Student: The target is a DUF3168 domain-containing protein from Oscillospiraceae: MKEPKDVRAILTATGLPVAYRMWEEGKSPDPPFCVYYAGQANNMAADGVVYFSAQRYTIELYTDAKEPETEALVERALTAAGIYWTKDETYIESEHMHEIIYEIEV

The starting nanobody, numbered sequentially, is: QVQLQESGGGLVQPGGSLRLSCAASGTIIENLILGWYRQAPGKERELVASIRGSGLKGYAESVEGRFTISRDNVKNTLYLQMNSLKPEDTAMYYCRDFESFSWGQGTQVTVSS

This is the structural model for those sequences.
Amino acid sequence: MKEPKDVRAILTATGLPVAYRMWEEGKSPDPPFCVYYAGQANNMAADGVVYFSAQRYTIELYTDAKEPETEALVERALTAAGIYWTKDETYIESEHMHEIIYEIEV
Amino acid sequence: QVQLQESGGGLVQPGGSLRLSCAASGTIIENLILGWYRQAPGKERELVASIRGSGLKGYAESVEGRFTISRDNVKNTLYLQMNSLKPEDTAMYYCRDFESFSWGQGTQVTVSS
């Protein structure tokens, strides 16, 4: 029987370093790496019956250059798991890093 | 529990400046992961600036060098300083707490000649 989607397992399978929420005391690895964290649950229910439960996650991918192939690793893993994702990007000038932010529901 | 309220929007000419404020209640913003988003009519909401608990700041390419995100832990308020405004910056601006998925109600910025 298939279990609910496991965001950590999906990200770990990409081969990228992964941490929940943040790396301890600024000990992040060199890019590329991922951080992910859970947000508020999104339950679909009618009186007395919950028949859909969706957990929201944010995935942050950090790269030290614009790396479409690295982004594709994460995007293909999410798509293969049947997860709809959206993406935004910022640049962190102080660290010379791109940050790609994926929002998902599982 | 987290409540966010934006203010400081308005009508401004191209090249002008505005400072948006996002007052937080129900939490202390010091270590939160926070951001400013904008949504123009008929478009998807997009991230324009973010700030981490560590203080690291990220900007979308379209606003880099013109916008500055900051937080004032004493006032428990997030700011977006917007300089050199362009008509394409016209949008409803929202602040967001990434971990709680909380959004404010937005403040309108209109840049027109």

Tutor: All structures and outcomes here are computed, and none has been checked by experiment.

Student: The first variant changes binder Tyr59 to Lys and Phe101 to Tyr. Tyr59, in CDR2, hydrogen-bonds backbone to backbone with target Tyr91; Phe101, in CDR3, rests against target Gly39 and Arg56. Does this do anything to binding?

Tutor: Yes, it's predicted to strengthen it, and this becomes the running best. Lys59 keeps the backbone bond, which needs no particular side chain, and Tyr101 retains Arg56 but leaves Gly39. These contacts don't explain the gain.

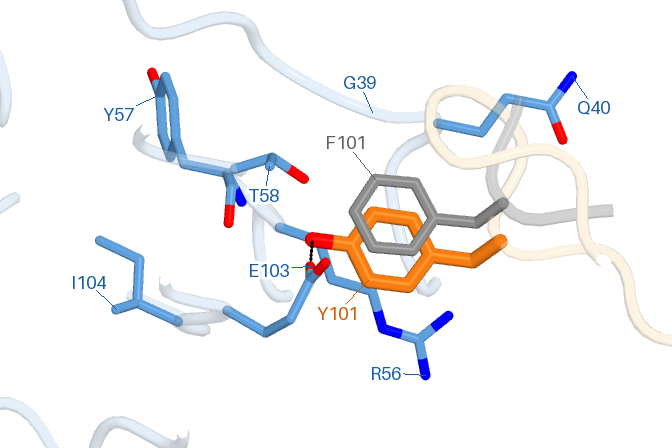
Phe101 to Tyr near target Gly39 and Arg56, with the old side chain gray, the new one orange and target residues blue. Dashes in these pictures mark polar contacts in a single prediction; the text follows the consensus of the predictions, so the two can differ.

Student: Is Leu56 to Arg with Gly58 to Ser an upgrade? In CDR2, Leu56 lies against target Ile92 and Glu95, while Gly58 grazes target Thr90, Tyr91 and Ile92.

Tutor: No, a large predicted downgrade, with no reliable bound arrangement. Arginine may suit Ile92 poorly, or serine may crowd the target strand.

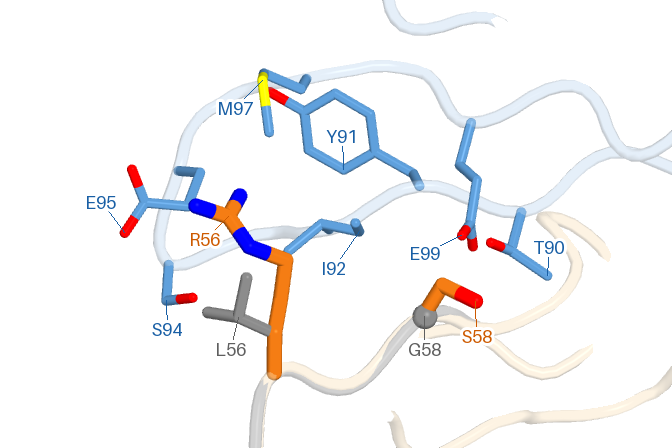
Leu56 to Arg and Gly58 to Ser, overlaid on the earlier pose near target Thr90, Ile92 and Glu95.

Student: Binder Arg52 forms salt bridges with target Glu60 and Glu99 and a hydrogen bond to target Tyr62; binder Arg96 pairs with target Glu103. How does binding shift with Arg52 to Tyr and Arg96 to Asn?

Tutor: Sharply downward in the prediction, which finds no convincing complex. Both changes remove positive charge facing glutamates, the likely cause.

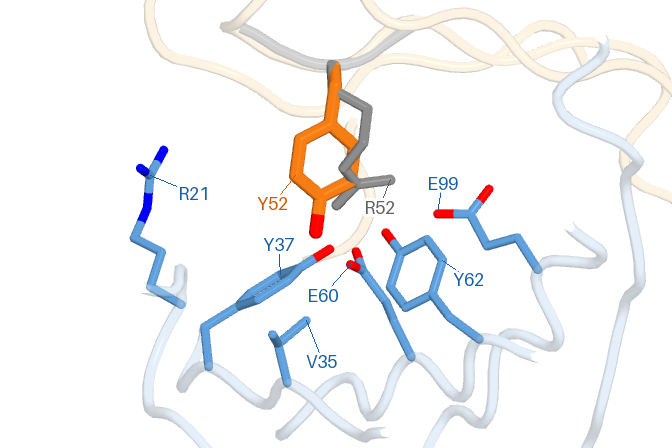
Arg52 to Tyr, overlaid on the earlier pose near target Glu60, Tyr62 and Glu99.

Student: What's your verdict on Ser54 to Thr with Phe98 to Arg? Ser54 has no lasting target contact, and Phe98, in CDR3, sits against target Tyr37 and Ile101.

Tutor: A predicted help, so both changes enter the running best. Arg98 lies along target Thr58 and Ile101 and forms salt bridges with target Glu60 and Glu99. Binder Asn31 loses a backbone hydrogen bond to target Arg21, and binder Ile33 eases off Tyr37. Thr54 still has no steady partner, so I suspect the new charge pairing, though it isn't tested alone.

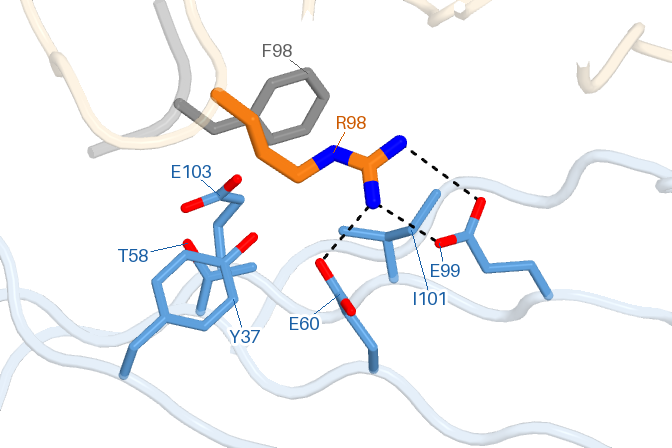
Phe98 to Arg among target Thr58, Glu60, Glu99 and Ile101.

Student: Should Gly58 to Leu with Arg98 to Lys go into affinity maturation? Gly58 skims the target's Tyr91 strand, and Arg98 has those salt bridges.

Tutor: No; predicted binding suffers badly, and no dependable pose emerges. Lysine preserves the charge, so I'd suspect leucine's bulk or the loss of arginine's broad hydrogen-bonding tip.

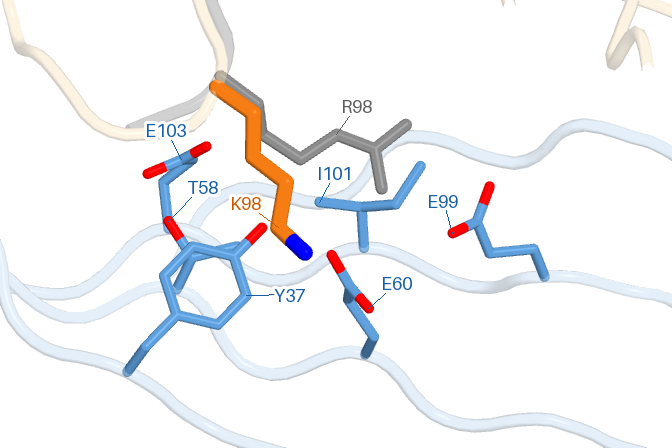
Arg98 to Lys, overlaid on the earlier pose near target Glu60 and Glu99.

Student: Does Ile33 to Lys with Gly58 to Asn weaken the interaction? Ile33, in CDR1, only brushes target Tyr37 and Glu60, as Gly58 does the Tyr91 strand.

Tutor: Yes, greatly in the model, leaving no trustworthy placement. Position 58 may lack room for a side chain, though Lys33 could also be responsible.

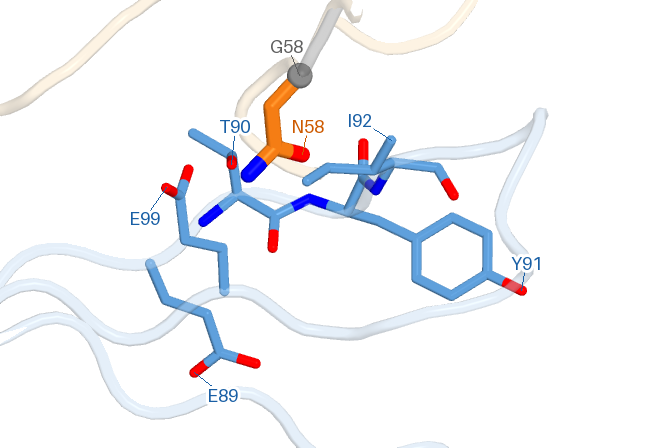
Gly58 to Asn, overlaid on the earlier pose beside target Thr90, Tyr91 and Ile92.

Student: Binder Arg96 bridges to target Glu103, and binder Tyr101 leans on target Arg56. Do Arg96 to Leu and Tyr101 to His affect binding?

Tutor: Yes, they're predicted to weaken it. Leu96 has no steady contact, while His101 stays against Arg56 and hydrogen-bonds to it. Binder Asn31 and Arg52 gain hydrogen bonds with target Arg21, and Ile33 returns to target Tyr37. The lost salt bridge probably outweighs these additions.

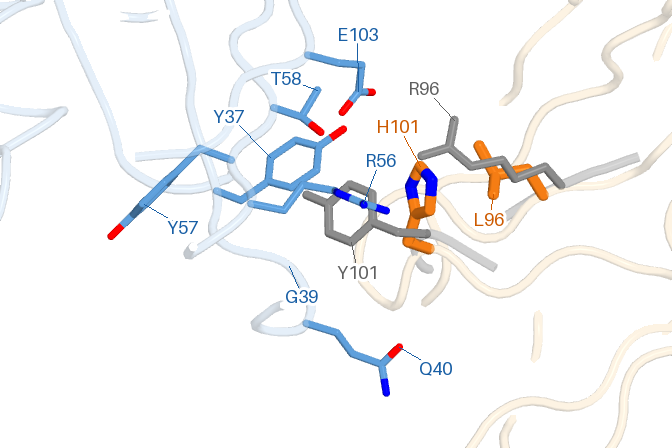
Arg96 to Leu and Tyr101 to His near target Arg56 and Glu103.

Student: Is Arg98 to Asn with Glu99 to Tyr an upgrade? Arg98 holds target Glu60 and Glu99; the binder's own Glu99 pairs with target Arg21 and touches target Tyr37.

Tutor: No, a steep computed downgrade. Asn98 hydrogen-bonds to target Tyr37, and Tyr99 lies against target Gly39 and Gln40, bonding to the latter's backbone. Both positions lose their salt bridges, and like charges approach: binder Glu64 near target Glu93, and binder Arg96 near target Arg56. Poorer charge matching is the likely reason.

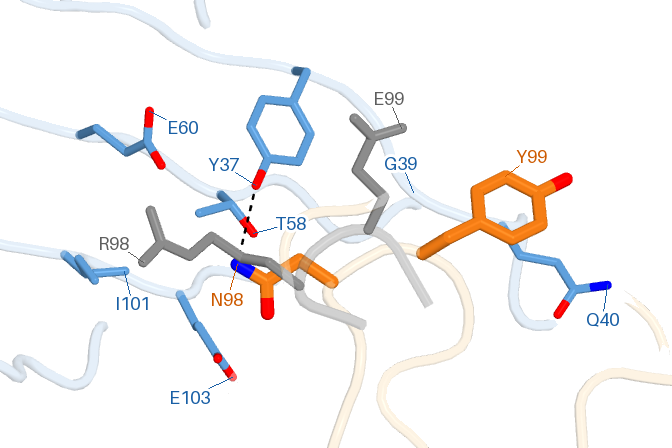
Arg98 to Asn and Glu99 to Tyr near target Tyr37, Gly39 and Gln40.

Student: How does binding shift with Arg52 to Lys and Tyr101 to Phe? Arg52 engages target Glu60, Glu99 and Tyr62, and Tyr101 meets target Arg56.

Tutor: It's predicted to shift upward, making this the running best. Lys52 and Phe101 keep the same partners, so the contacts don't explain why. Lysine's smaller tip might fit better beside Arg98, which shares those glutamates.

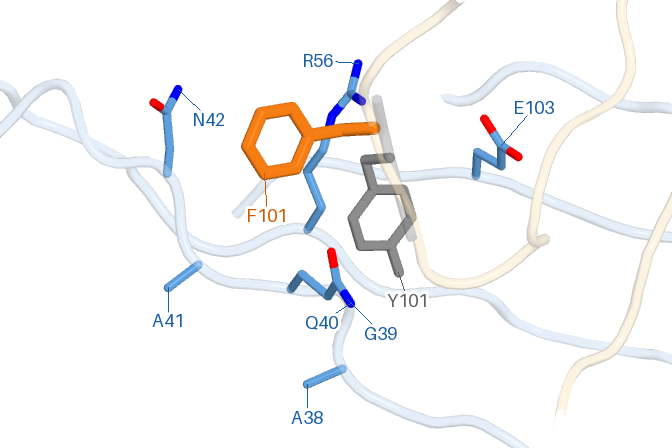
Tyr101 to Phe near target Gly39, Gln40 and Arg56.

Student: Are Leu32 to Ala and Phe101 to Tyr a help, a hindrance or neither? Leu32, in CDR1, has no steady target contact; Phe101 rests on target Arg56.

Tutor: A predicted hindrance. Ala32 stays clear and Tyr101 keeps Arg56. Binder Arg98 trades target Thr58 for Tyr37, while binder Asn31 and Ile33 regain target Arg21 and Tyr37, respectively. Leu32 may support the loop's shape, but that's uncertain.

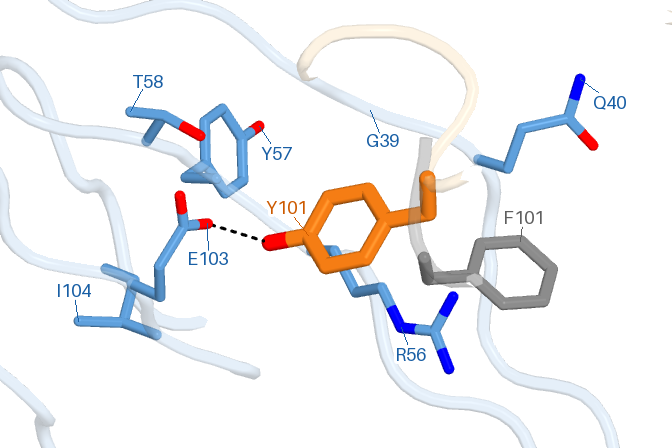
Phe101 to Tyr near target Arg56, Thr58 and Glu103.

Student: Should Lys57 to Ile with Phe101 to Tyr go into maturation? Lys57, in CDR2, lightly touches target Tyr91, Ile92 and Glu93, and Phe101 sits on target Arg56.

Tutor: Optional; predicted binding is about level, so the running best stands. Ile57 touches just as lightly, and Tyr101 adds a backbone hydrogen bond with Arg56 to no evident benefit.

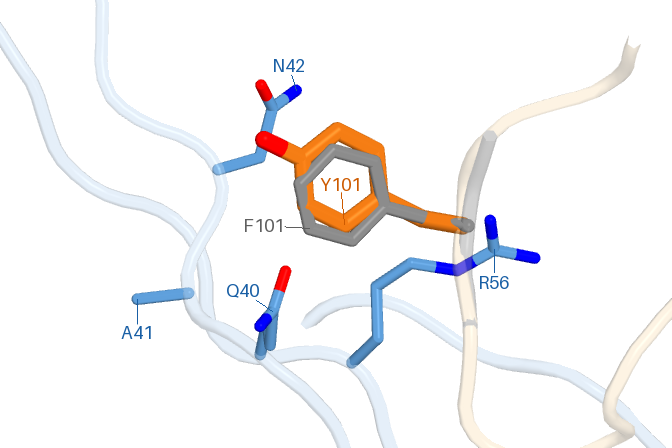
Phe101 to Tyr near target Gln40, Asn42 and Arg56.

Student: Does Lys57 to Ile with Leu34 to Ile weaken the interaction? Lys57 has only those glancing contacts, and Leu34, in CDR1, has no steady one.

Tutor: No, it's essentially unaffected in the model, and neither change is kept. Contacts stay the same, suggesting that position 57 doesn't need its charge.

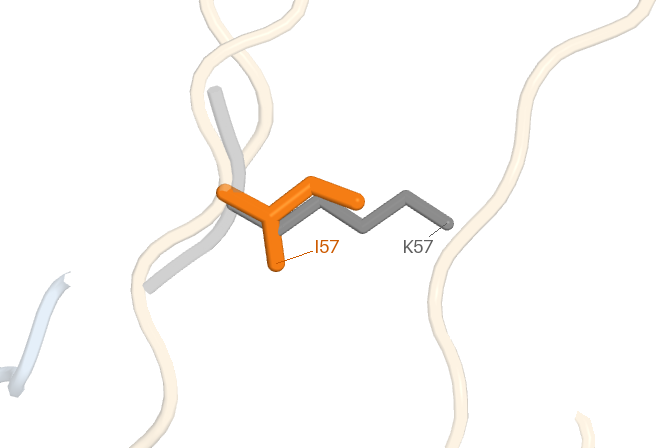
Lys57 to Ile, with no target residue close enough to draw.

Student: Do Ile33 to Ser and Lys52 to Pro do anything to binding? Ile33 grazes target Tyr37 and Glu60, while Lys52 binds target Glu60, Glu99 and Tyr62.

Tutor: Yes, they're expected to weaken it greatly. Ser33 hydrogen-bonds to target Tyr37 and Glu60, binder Ser50 bonds to target Glu99, and Pro52 nestles against target Tyr62 and Ile92. But position 52 loses its salt bridges, framework Leu47 loses its backbone bond to target Asp88, and Arg98 leaves target Thr58. Proline probably costs both charge and loop shape.

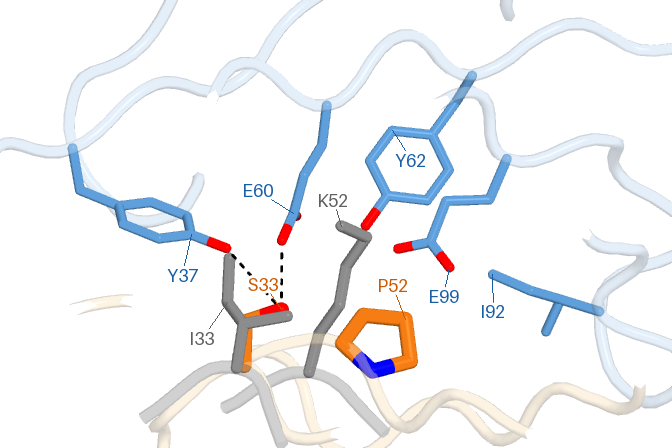
Lys52 to Pro and Ile33 to Ser near target Tyr37, Glu60 and Tyr62, with the old binder overlaid on the new pose.

Student: Is Gly58 to Asn with Asp97 to Thr an upgrade? Gly58 skims the target's Tyr91 strand, and Asp97, in CDR3, just reaches target Gln40.

Tutor: No, a major predicted downgrade, without a credible docked structure. Every Gly58 replacement so far ends this way, suggesting a tight space, although each comes with another change.

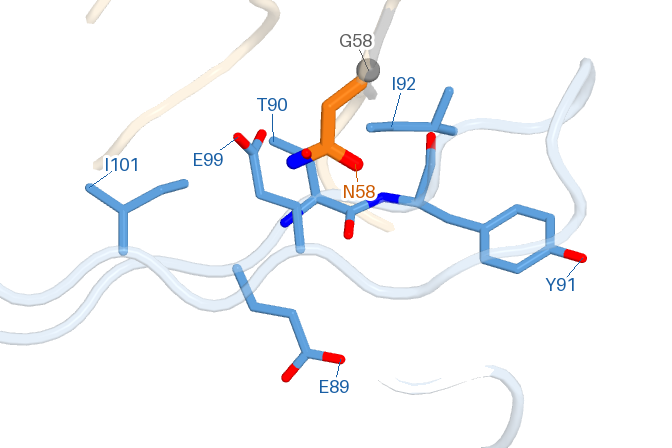
Gly58 to Asn, overlaid on the earlier pose near target Thr90, Tyr91 and Ile92.

Student: How does binding shift with Lys57 to Phe and Phe101 to Tyr? Lys57 brushes target Tyr91 through Glu93, and Phe101 leans on target Arg56.

Tutor: Far downward, by the prediction, though both positions keep their partners. Tyr101 is tolerated alongside Ile57, which points to Phe57, but the contacts don't show why.

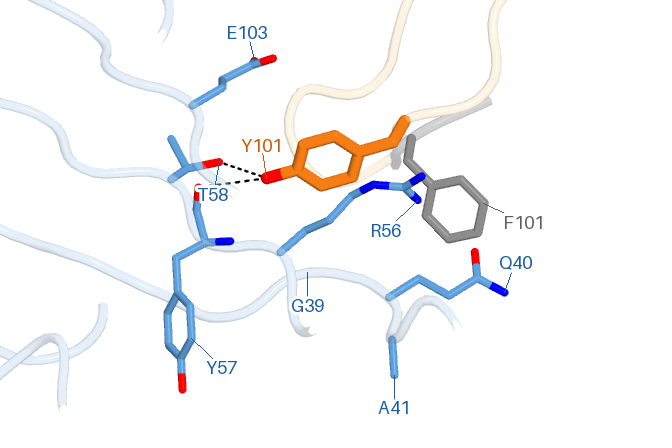
Phe101 to Tyr near target Gln40, Arg56 and Glu103.

Student: What's your verdict on Asp97 to Ser with Arg98 to Ser? Asp97 grazes target Gln40; Arg98 contacts target Thr58, Ile101, Glu60 and Glu99.

Tutor: A severe predicted hindrance. Ser97 has no steady contact, and Ser98 touches only target Tyr37, which Ile33 also regains. Binder Lys52 loses target Tyr62, and binder Glu99 loses target Arg21 and Tyr37. Arg98 probably helps hold this whole network together.

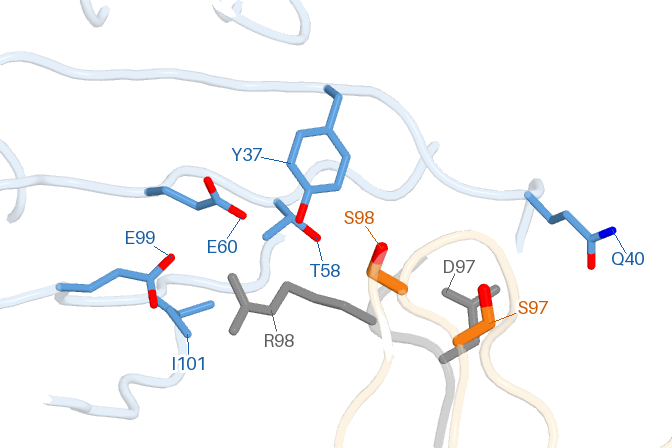
Asp97 to Ser and Arg98 to Ser near target Tyr37, Gln40, Glu60 and Glu99.

Student: Which design comes out best overall?

Tutor: The one carrying Arg52 to Lys, Ser54 to Thr, Tyr59 to Lys and Phe98 to Arg, with Phe101 restored. It's predicted to bind far better than the start, with a confidently modelled interface: QVQLQESGGGLVQPGGSLRLSCAASGTIIENLILGWYRQAPGKERELVASIKGTGLKGKAESVEGRFTISRDNVKNTLYLQMNSLKPEDTAMYYCRDRESFSWGQGTQVTVSS

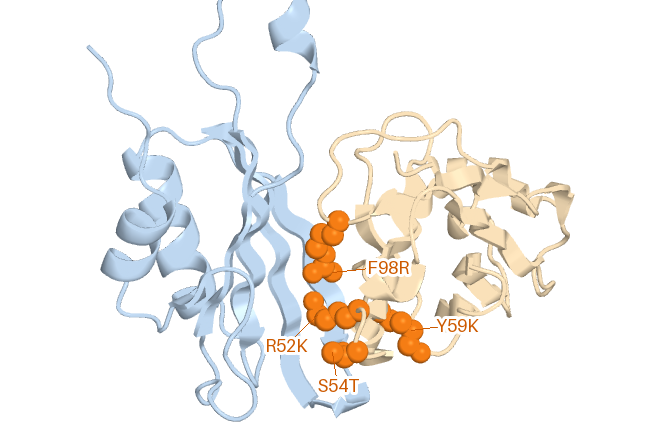
The final complex, with the target pale blue, the binder pale orange and side chains differing from the start as orange spheres.

Student: So what does this target want from a binder?

Tutor: The predictions favor matched charges across its strands: binder Lys52 and Arg98 at target Glu60 and Glu99, binder Arg96 at target Glu103, and binder Glu99 at target Arg21. Around these, they favor an aromatic residue at binder 101 against target Arg56, Leu56 against target Ile92, and framework Leu47 against target Asp88 and Thr90. Backbone bonds from binder positions 47, 59 and 99 to target Asp88, Tyr91 and Gln40 complete the interface.

They disfavor replacing Gly58, putting phenylalanine at 57, or trading salt bridges for neutral contacts, even ones that add hydrogen bonds. Since the changes come in pairs, most single-position preferences remain inferences.